Biochemist: Which surface does this 68-residue minibinder cover on its target, the cyclophilin-type domain of yeast peptidyl-prolyl cis-trans isomerase D?

Target: YFDINHGDKQIGRIVMGLYGLTTPQTVENFYQLTISRDPKMGYLNSIFHRVIPNFMIQGGDFTHRSGIGGKSIFGNTFKDENFDVKHDKPGRLSMANRGKNTNGSQFFITTVPCPWLDGKHVVFGEVLDGMDVVHYIENVKTDSRNMPVKEVIIVESGE

Starting binder: QETLIDRVLKDPEMIRKLVSLANDDERELFAELMKVIEEYKKSPTKQLKAMFDWYKGDMQDVAEEKLQ

Folding the sequences together gives this model.
């Protein structure tokens, strides 16, 4: 789960289910970063740095908080495990990347079906509860780079 | 405020420079951005606006990395 603040306001919890049988390596990376208490290697106190209404919310850049950073537990990047699960509904949990086999730690949560991302981004889970929190984040005020004007921050994370 | 990628998209010389410095994946990303721009001109939809913002944001990062 992630507990989310928007500025100083607590907006709720996002509960995610991870597809451990379909994408075990990708899930292990996300799980370890979720439960980590190491400020250099984990999602705790990281932000959702890119929010695009009618599409998705993106976070997981705990090194740069901007979209240029992040790293995996296996090294800087790891390969695309498979594309078996599609971006066919809201609430899919998927890896952001910079091209083939460049998964680090950045992820996004869909708010609409995104079939144009199928075969390009590895889907490894889904939101089980807290889509109201996801939609809150989706609609916050953002700047010209789609970064929330008031920080959307993961204030607690774990299992 | 106008971003670096907004300036690049208006200037054919900057486009050519960015493409010359980009790798294959970054060039594919740019091609997708240009495709979305053309489709949006024909039929401005919410989905195409979201795709535009997605690819433009990625290309902003590429532009800063390659043209700085």
């Amino acid at each position: 789960y992630f507990d989310i603040n928007h500025g100083d306001k607590q907006i709720g919890r996002i509960v995610m289910g991870l597809y451990g049988l379909t994408t075990p390596q990708t899930v292990e990376n996300f799980y370890q970063l979720t439960i980590s208490r190491d400020p250099k290697m984990g999602y705790l106190n990281s932000i959702f740095h890119r929010v695009i209404p009618n599409f998705m919310i993106q976070g997981g850049d705990f090194t740069h908080r901007s979209g240029i950073g992040g790293k995996s537990i296996f090294g800087n990047t790891f390969k695309d495990e498979n594309f078996d699960v599609k971006h066919d509904k809201p609430g899919r949990l998927s890896m952001a990347n910079r091209g083939k086999n460049t998964n680090g730690s950045q992820f996004f949560i869909t708010t609409v079906p995104c079939p144009w991302l199928d075969g390009k981004h590895v889907v490894f889970g889904e939101v089980l509860d807290g889509m109201d929190v996801v939609h809150y984040i989706e609609n916050v005020k953002t700047d010209s780079r789609n970064m929330p004007v008031k920080e959307v921050i993961i204030v607690e994370s774990g299992e | 405020q106008e971003t670096l990628i907004d300036r690049v998209l208006k200037d054919p010389e900057m486009i050519r420079k960015l493409v010359s410095l980009a790798n294959d994946d970054e060039r594919e990303l740019f091609a997708e951005l240009m495709k979305v721009i053309e489709e949006y001109k024909k039929s401005p939809t919410k989905q195409l606006k979201a795709m535009f913002d997605w690819y433009k944001g990625d290309m902003q990062d590429v532009a800063e990395e390659k043209l700085q």

Structural biologist: It covers a largely hydrophobic pocket formed by target Phe55, Met56, Phe108, Leu117 and His121, along with nearby Trp116, Arg50, Arg98 and Arg145. The binder's fourth helix makes most of the contacts. All structures and binding effects here are computed, not measured, and may be mistaken.

Biochemist: What does p.Asp25Phe/p.Trp54Phe/p.Asp58Asn/p.Asp61Ile do to the binder?

Structural biologist: Asp25, in the third helix, touches target Gly99. In the fourth, Trp54 occupies the pocket, Asp58 forms a salt bridge with target Arg50, and Asp61 meets target Ile68. Predicted affinity is about the same, so the start remains the running best. Phe54 reaches less of the pocket and Asn58 hydrogen-bonds to Arg50, while Phe25 adds target Arg98 and Ile61 adds target Gly67. Gains and losses may cancel.

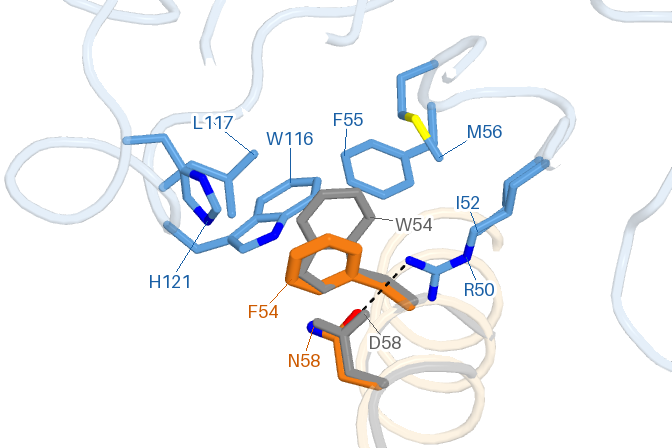
Mutations p.Trp54Phe/p.Asp58Asn, with old side chains gray, new ones orange, and target residues including Arg50 and Phe55 blue. The close-ups each come from a single predicted structure, whose polar contacts are dashed; some don't hold up in repeat predictions, and the text doesn't count them.

Biochemist: And p.Glu26Ala/p.Gly57Glu/p.Gln60Tyr/p.Asp61Val?

Structural biologist: Glu26 has no steady contact, Gly57 and Gln60 graze target Arg50 and Arg145 respectively, and Asp61 touches target Ile68. This mutant is predicted to bind far worse. It cannot be placed reliably, so contacts offer no explanation.

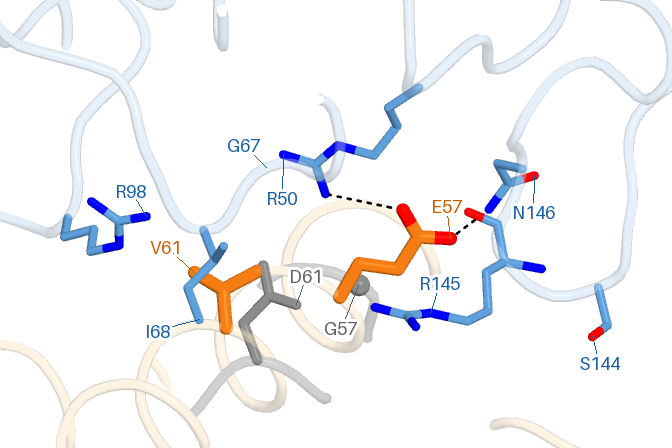
Mutations p.Gly57Glu/p.Asp61Val with target Arg50, Ile68 and Arg145.

Biochemist: What about p.Asp25His?

Structural biologist: Asp25 lies against Gly99 in a target loop. Predicted affinity is slightly higher, making this the running best. His25 touches target Arg98 and Gly99 and hydrogen-bonds to both backbones, which may outweigh binder Asp61 losing contact with target Ile68.

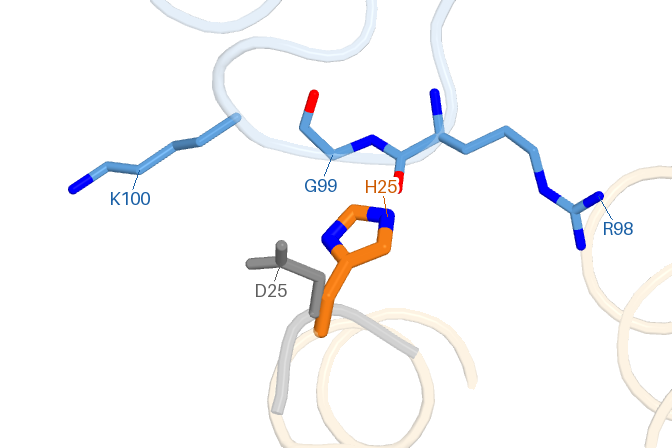
Mutation p.Asp25His with target Arg98, Gly99 and Lys100.

Biochemist: How does p.Asp53Leu/p.Asp58Asn fare on that background?

Structural biologist: Asp53 touches target Ile52 and hydrogen-bonds through its backbone to target Arg50, the salt-bridge partner of Asp58. The predicted effect is negative. Leu53 preserves its position's contacts, but Asn58 offers only a hydrogen bond, and binder His25 loses its hydrogen bonds. Those changes may outweigh a new salt bridge from binder Glu26 to target Arg98, though neither mutation is isolated.

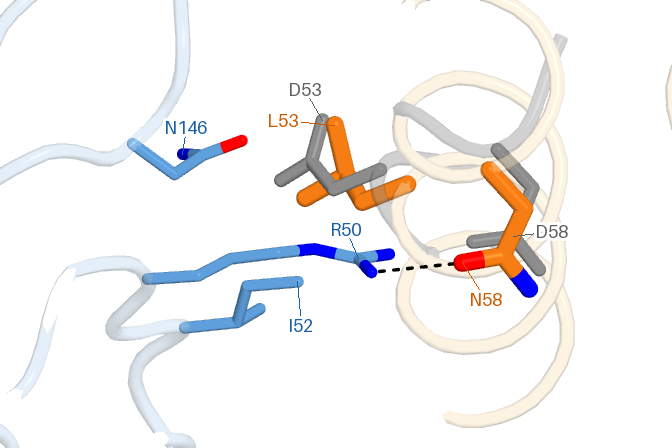
Mutations p.Asp53Leu/p.Asp58Asn with target Arg50, Ile52 and Asn146.

Biochemist: What happens with p.Met51Arg/p.Asp53Leu/p.Gln60Glu/p.Asp61Ile?

Structural biologist: Met51, Asp53 and Gln60 rest against target Trp116, Ile52 and Arg145 respectively, while Asp61 skims target Gly67 and Ile68. The mutant is predicted to bind better, and all four mutations are kept. Glu60 gains a salt bridge to Arg145, and Ile61 settles against Gly67 and Ile68. Arg51 stays on Trp116; Leu53 stays on Ile52 but loses the backbone bond to target Arg50. Charge pairing and hydrophobic packing plausibly help, but the credit belongs to the set.

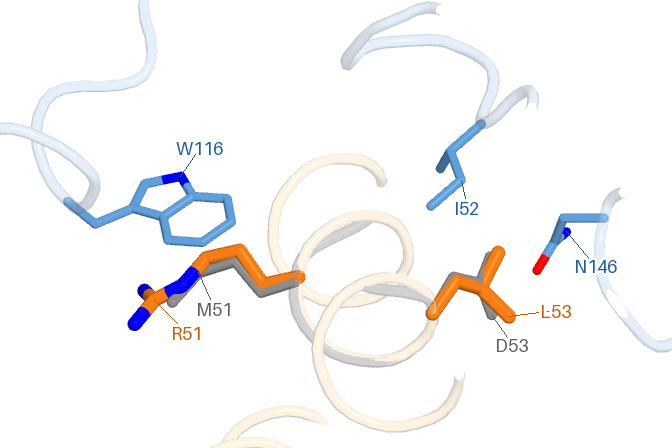
Mutations p.Met51Arg/p.Asp53Leu with target Ile52, Trp116 and Asn146.

Biochemist: And p.Lys46Tyr?

Structural biologist: Lys46, in the fourth helix, only brushes target Asn54. There is a large predicted loss. No dependable pose emerges, and that faint original contact doesn't explain why.

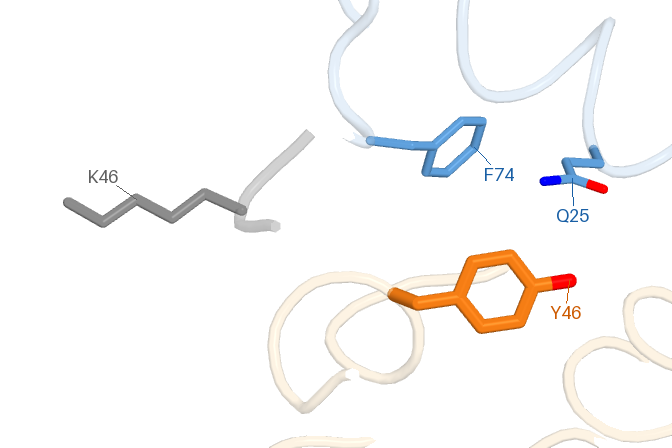
Mutation p.Lys46Tyr with target Gln25 and Phe74, the old binder overlaid on the new pose.

Biochemist: What about p.Ala50Trp/p.Trp54Gln?

Structural biologist: Ala50 sits against target Phe55, beside Trp54 in the pocket. Predicted affinity is far lower, and the binder's placement becomes uncertain. Crowding at position 50, a polar amide in the hydrophobic pocket, or both could be responsible.

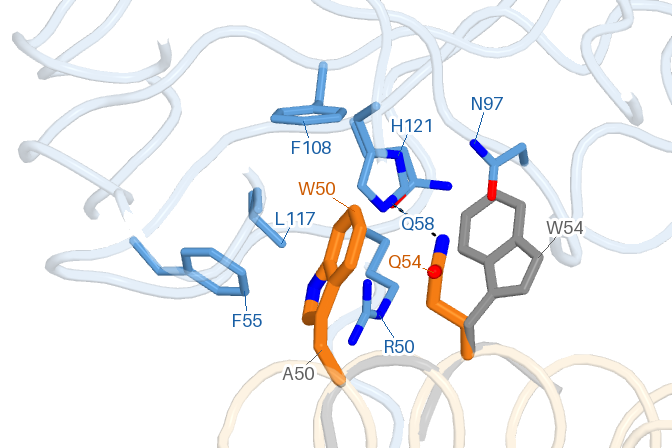
Mutations p.Ala50Trp/p.Trp54Gln with target Phe55, Phe108 and Leu117, the old binder overlaid on the new pose.

Biochemist: How about p.Gln47Glu/p.Arg51Met?

Structural biologist: Gln47, in the fourth helix, has no steady partner, and Arg51 lies on target Trp116. Predicted binding is essentially unchanged, so the running best stands. Glu47 and Met51 both touch Trp116, whose broad ring seems to accommodate either long side chain at position 51.

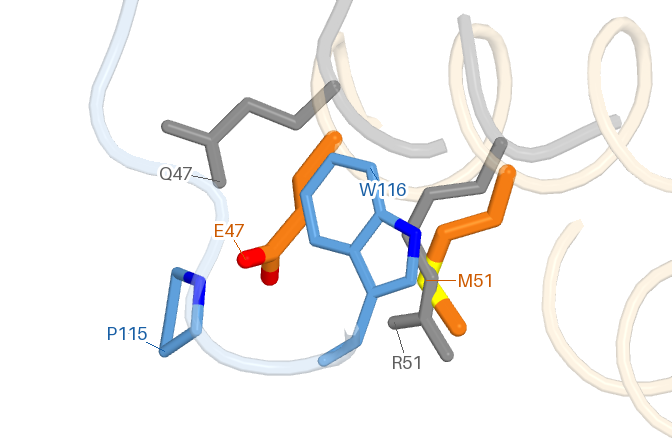
Mutations p.Gln47Glu/p.Arg51Met with target Pro115 and Trp116.

Biochemist: And p.Ile61Leu?

Structural biologist: Ile61 contacts target Gly67 and Ile68. The predicted effect is neutral, and isoleucine stays. Leucine meets the same residues, suggesting that this loop accepts either shape of medium-sized hydrophobic side chain.

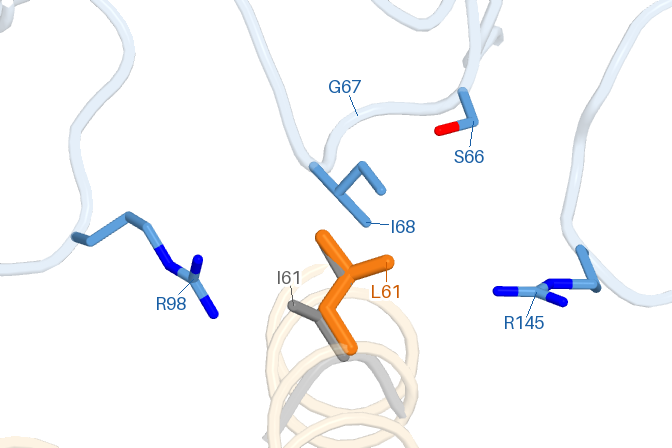
Mutation p.Ile61Leu with target Gly67 and Ile68.

Biochemist: What does p.Trp54Phe do alone?

Structural biologist: Trp54 spans the pocket and touches target Arg50 and Trp116. The mutation is predicted to diminish binding. Phenylalanine keeps the backbone hydrogen bond to Arg50 but no longer reaches target Met56, Phe108 or His121. The smaller ring probably leaves the pocket underfilled.

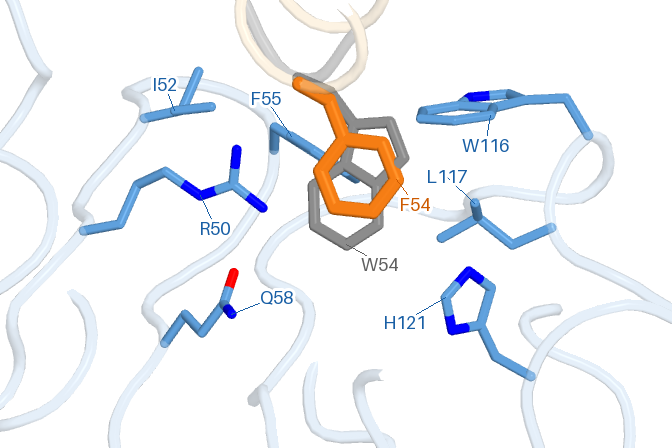
Mutation p.Trp54Phe with target Arg50, Phe55, Leu117 and His121.

Biochemist: And p.Gln47Glu alone?

Structural biologist: Gln47 makes no lasting contact. There is a slight predicted gain, so Glu47 joins the running best. It only grazes target Trp116, which explains little. Pairing with binder Arg51, a helical turn away, is conceivable and would fit the absence of a predicted gain alongside Met51.

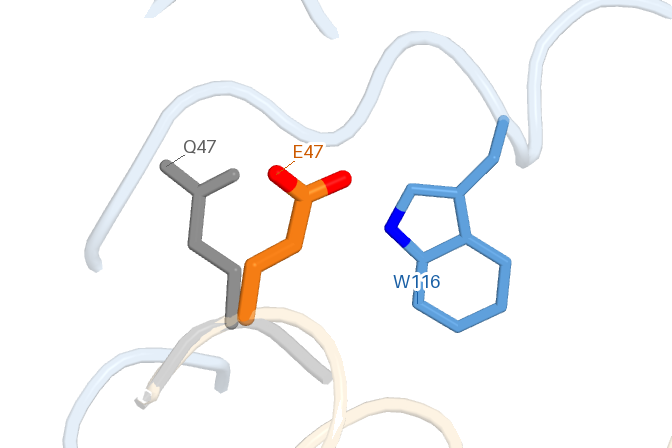
Mutation p.Gln47Glu with target Trp116.

Biochemist: What follows from p.Trp54Glu/p.Asp58Tyr?

Structural biologist: Trp54 fills the pocket, and Asp58 pairs with target Arg50. The predicted effect is strongly negative, with no trustworthy pose. Burying a charge in place of a large ring is probably costly, though Tyr58 may contribute too.

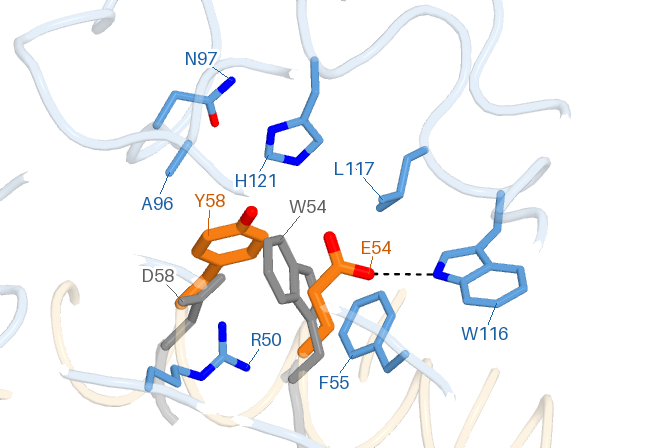
Mutations p.Trp54Glu/p.Asp58Tyr with target Arg50, Phe55 and His121.

Biochemist: How does p.Leu53His/p.Trp54Leu compare with the running best?

Structural biologist: Leu53 leans on target Ile52, next to Trp54 in the pocket. This mutant is predicted to bind much worse, and its position is unresolved. Leucine may be too small for the pocket despite being hydrophobic, but the effect of His53 cannot be separated.

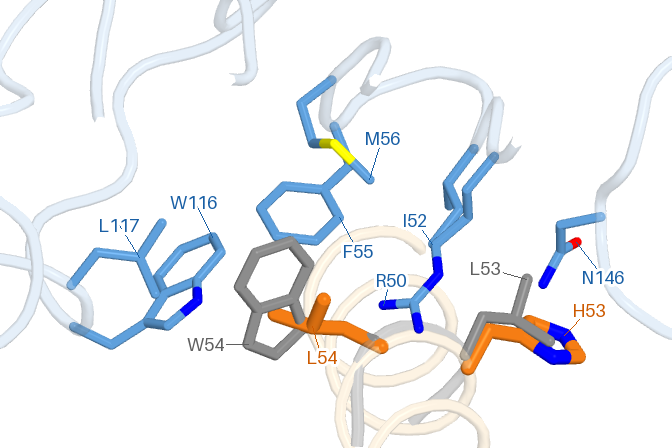
Mutations p.Leu53His/p.Trp54Leu with target Ile52, Phe55 and Met56.

Biochemist: And p.Gln1Asn/p.Arg51Leu/p.Asp58Tyr/p.Ile61Trp?

Structural biologist: Gln1, at the binder's tip, brushes target Ser144. Arg51, Asp58 and Ile61 engage target Trp116, Arg50 and the Ile68 loop respectively. Predicted affinity is much lower. Without a reliable pose, I can only suspect the bulky new rings or the removed salt bridge.

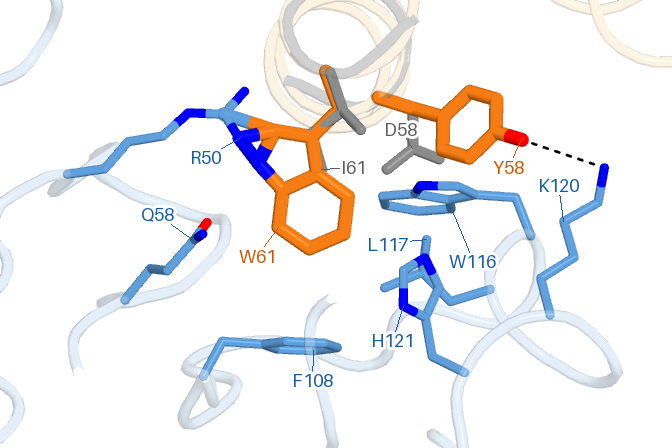
Mutations p.Asp58Tyr/p.Ile61Trp with target Arg50, Phe108 and Trp116, the old binder overlaid on the new pose.

Biochemist: What about p.Ala50Trp by itself?

Structural biologist: The small Ala50 sits against target Phe55. The predicted loss is large, and no convincing pose remains even with binder Trp54 intact. There is probably too little room for tryptophan where the helix approaches Phe55.

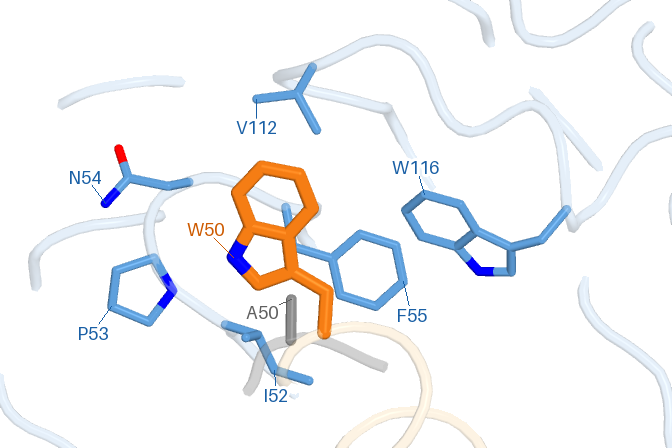
Mutation p.Ala50Trp with target Ile52, Phe55 and Trp116.

Biochemist: And p.Leu29Gln/p.Asp58Asn?

Structural biologist: Leu29, in the third helix, has no steady target contact, while Asp58 forms the salt bridge with target Arg50. The pair is predicted to boost binding and is kept. Gln29 also lacks a steady partner. Asn58 and the binder's Leu53 backbone hydrogen-bond to Arg50, while binder His25 loses its bond to target Arg98. These contacts don't clearly explain the result, and Asn58 also appears in mutants with neutral and negative predicted effects, so neither mutation earns sole credit.

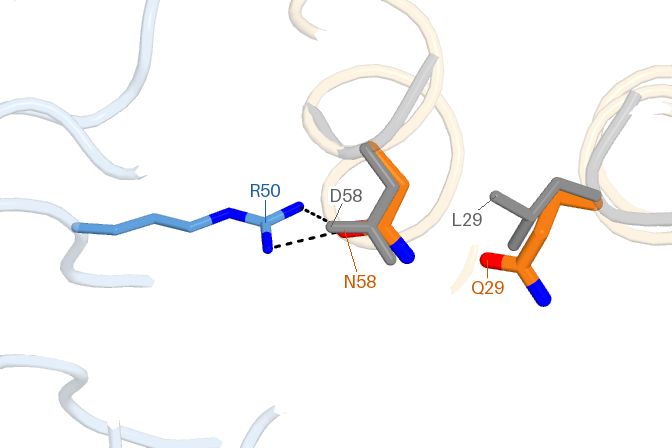
Mutations p.Leu29Gln/p.Asp58Asn with target Arg50.

Biochemist: Which design is best overall?

Structural biologist: That one, carrying p.Asp25His/p.Leu29Gln/p.Gln47Glu/p.Met51Arg/p.Asp53Leu/p.Asp58Asn/p.Gln60Glu/p.Asp61Ile. It is predicted to bind far better than the start, with moderate confidence in the modelled interface.

Final binder: QETLIDRVLKDPEMIRKLVSLANDHEREQFAELMKVIEEYKKSPTKELKARFLWYKGNMEIVAEEKLQ

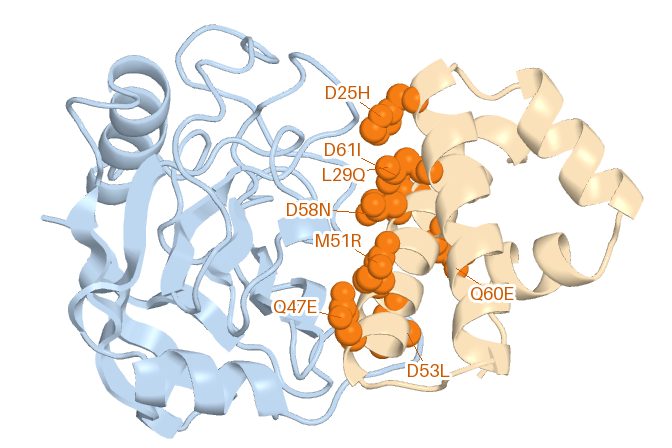
The final complex, target pale blue and binder pale orange, with side chains that differ from the start as orange spheres.

Biochemist: So what does this target want from a binder?

Structural biologist: The predictions favor tryptophan at binder position 54 to fill the pocket, and a small residue at 50 against target Phe55. Histidine at 25, by target Gly99, and glutamate at 47 each bring a slight predicted gain.

Support for the rest comes mainly from combinations: a long side chain at 51 on target Trp116, leucine at 53 on target Ile52, and isoleucine or leucine at 61 on target Ile68. The target's arginines take polar partners, with binder Asn58 or Asp58 at Arg50, binder Glu60 and Glu64 at Arg145, and binder Glu65 at Arg98, although positions 64 and 65 are never varied.

The predictions argue against shrinking Trp54, or putting tryptophan at 50 or tyrosine at 46. Polar residues at 54 and bulky rings at 58 or 61 also look unfavorable, though they appear only alongside other mutations.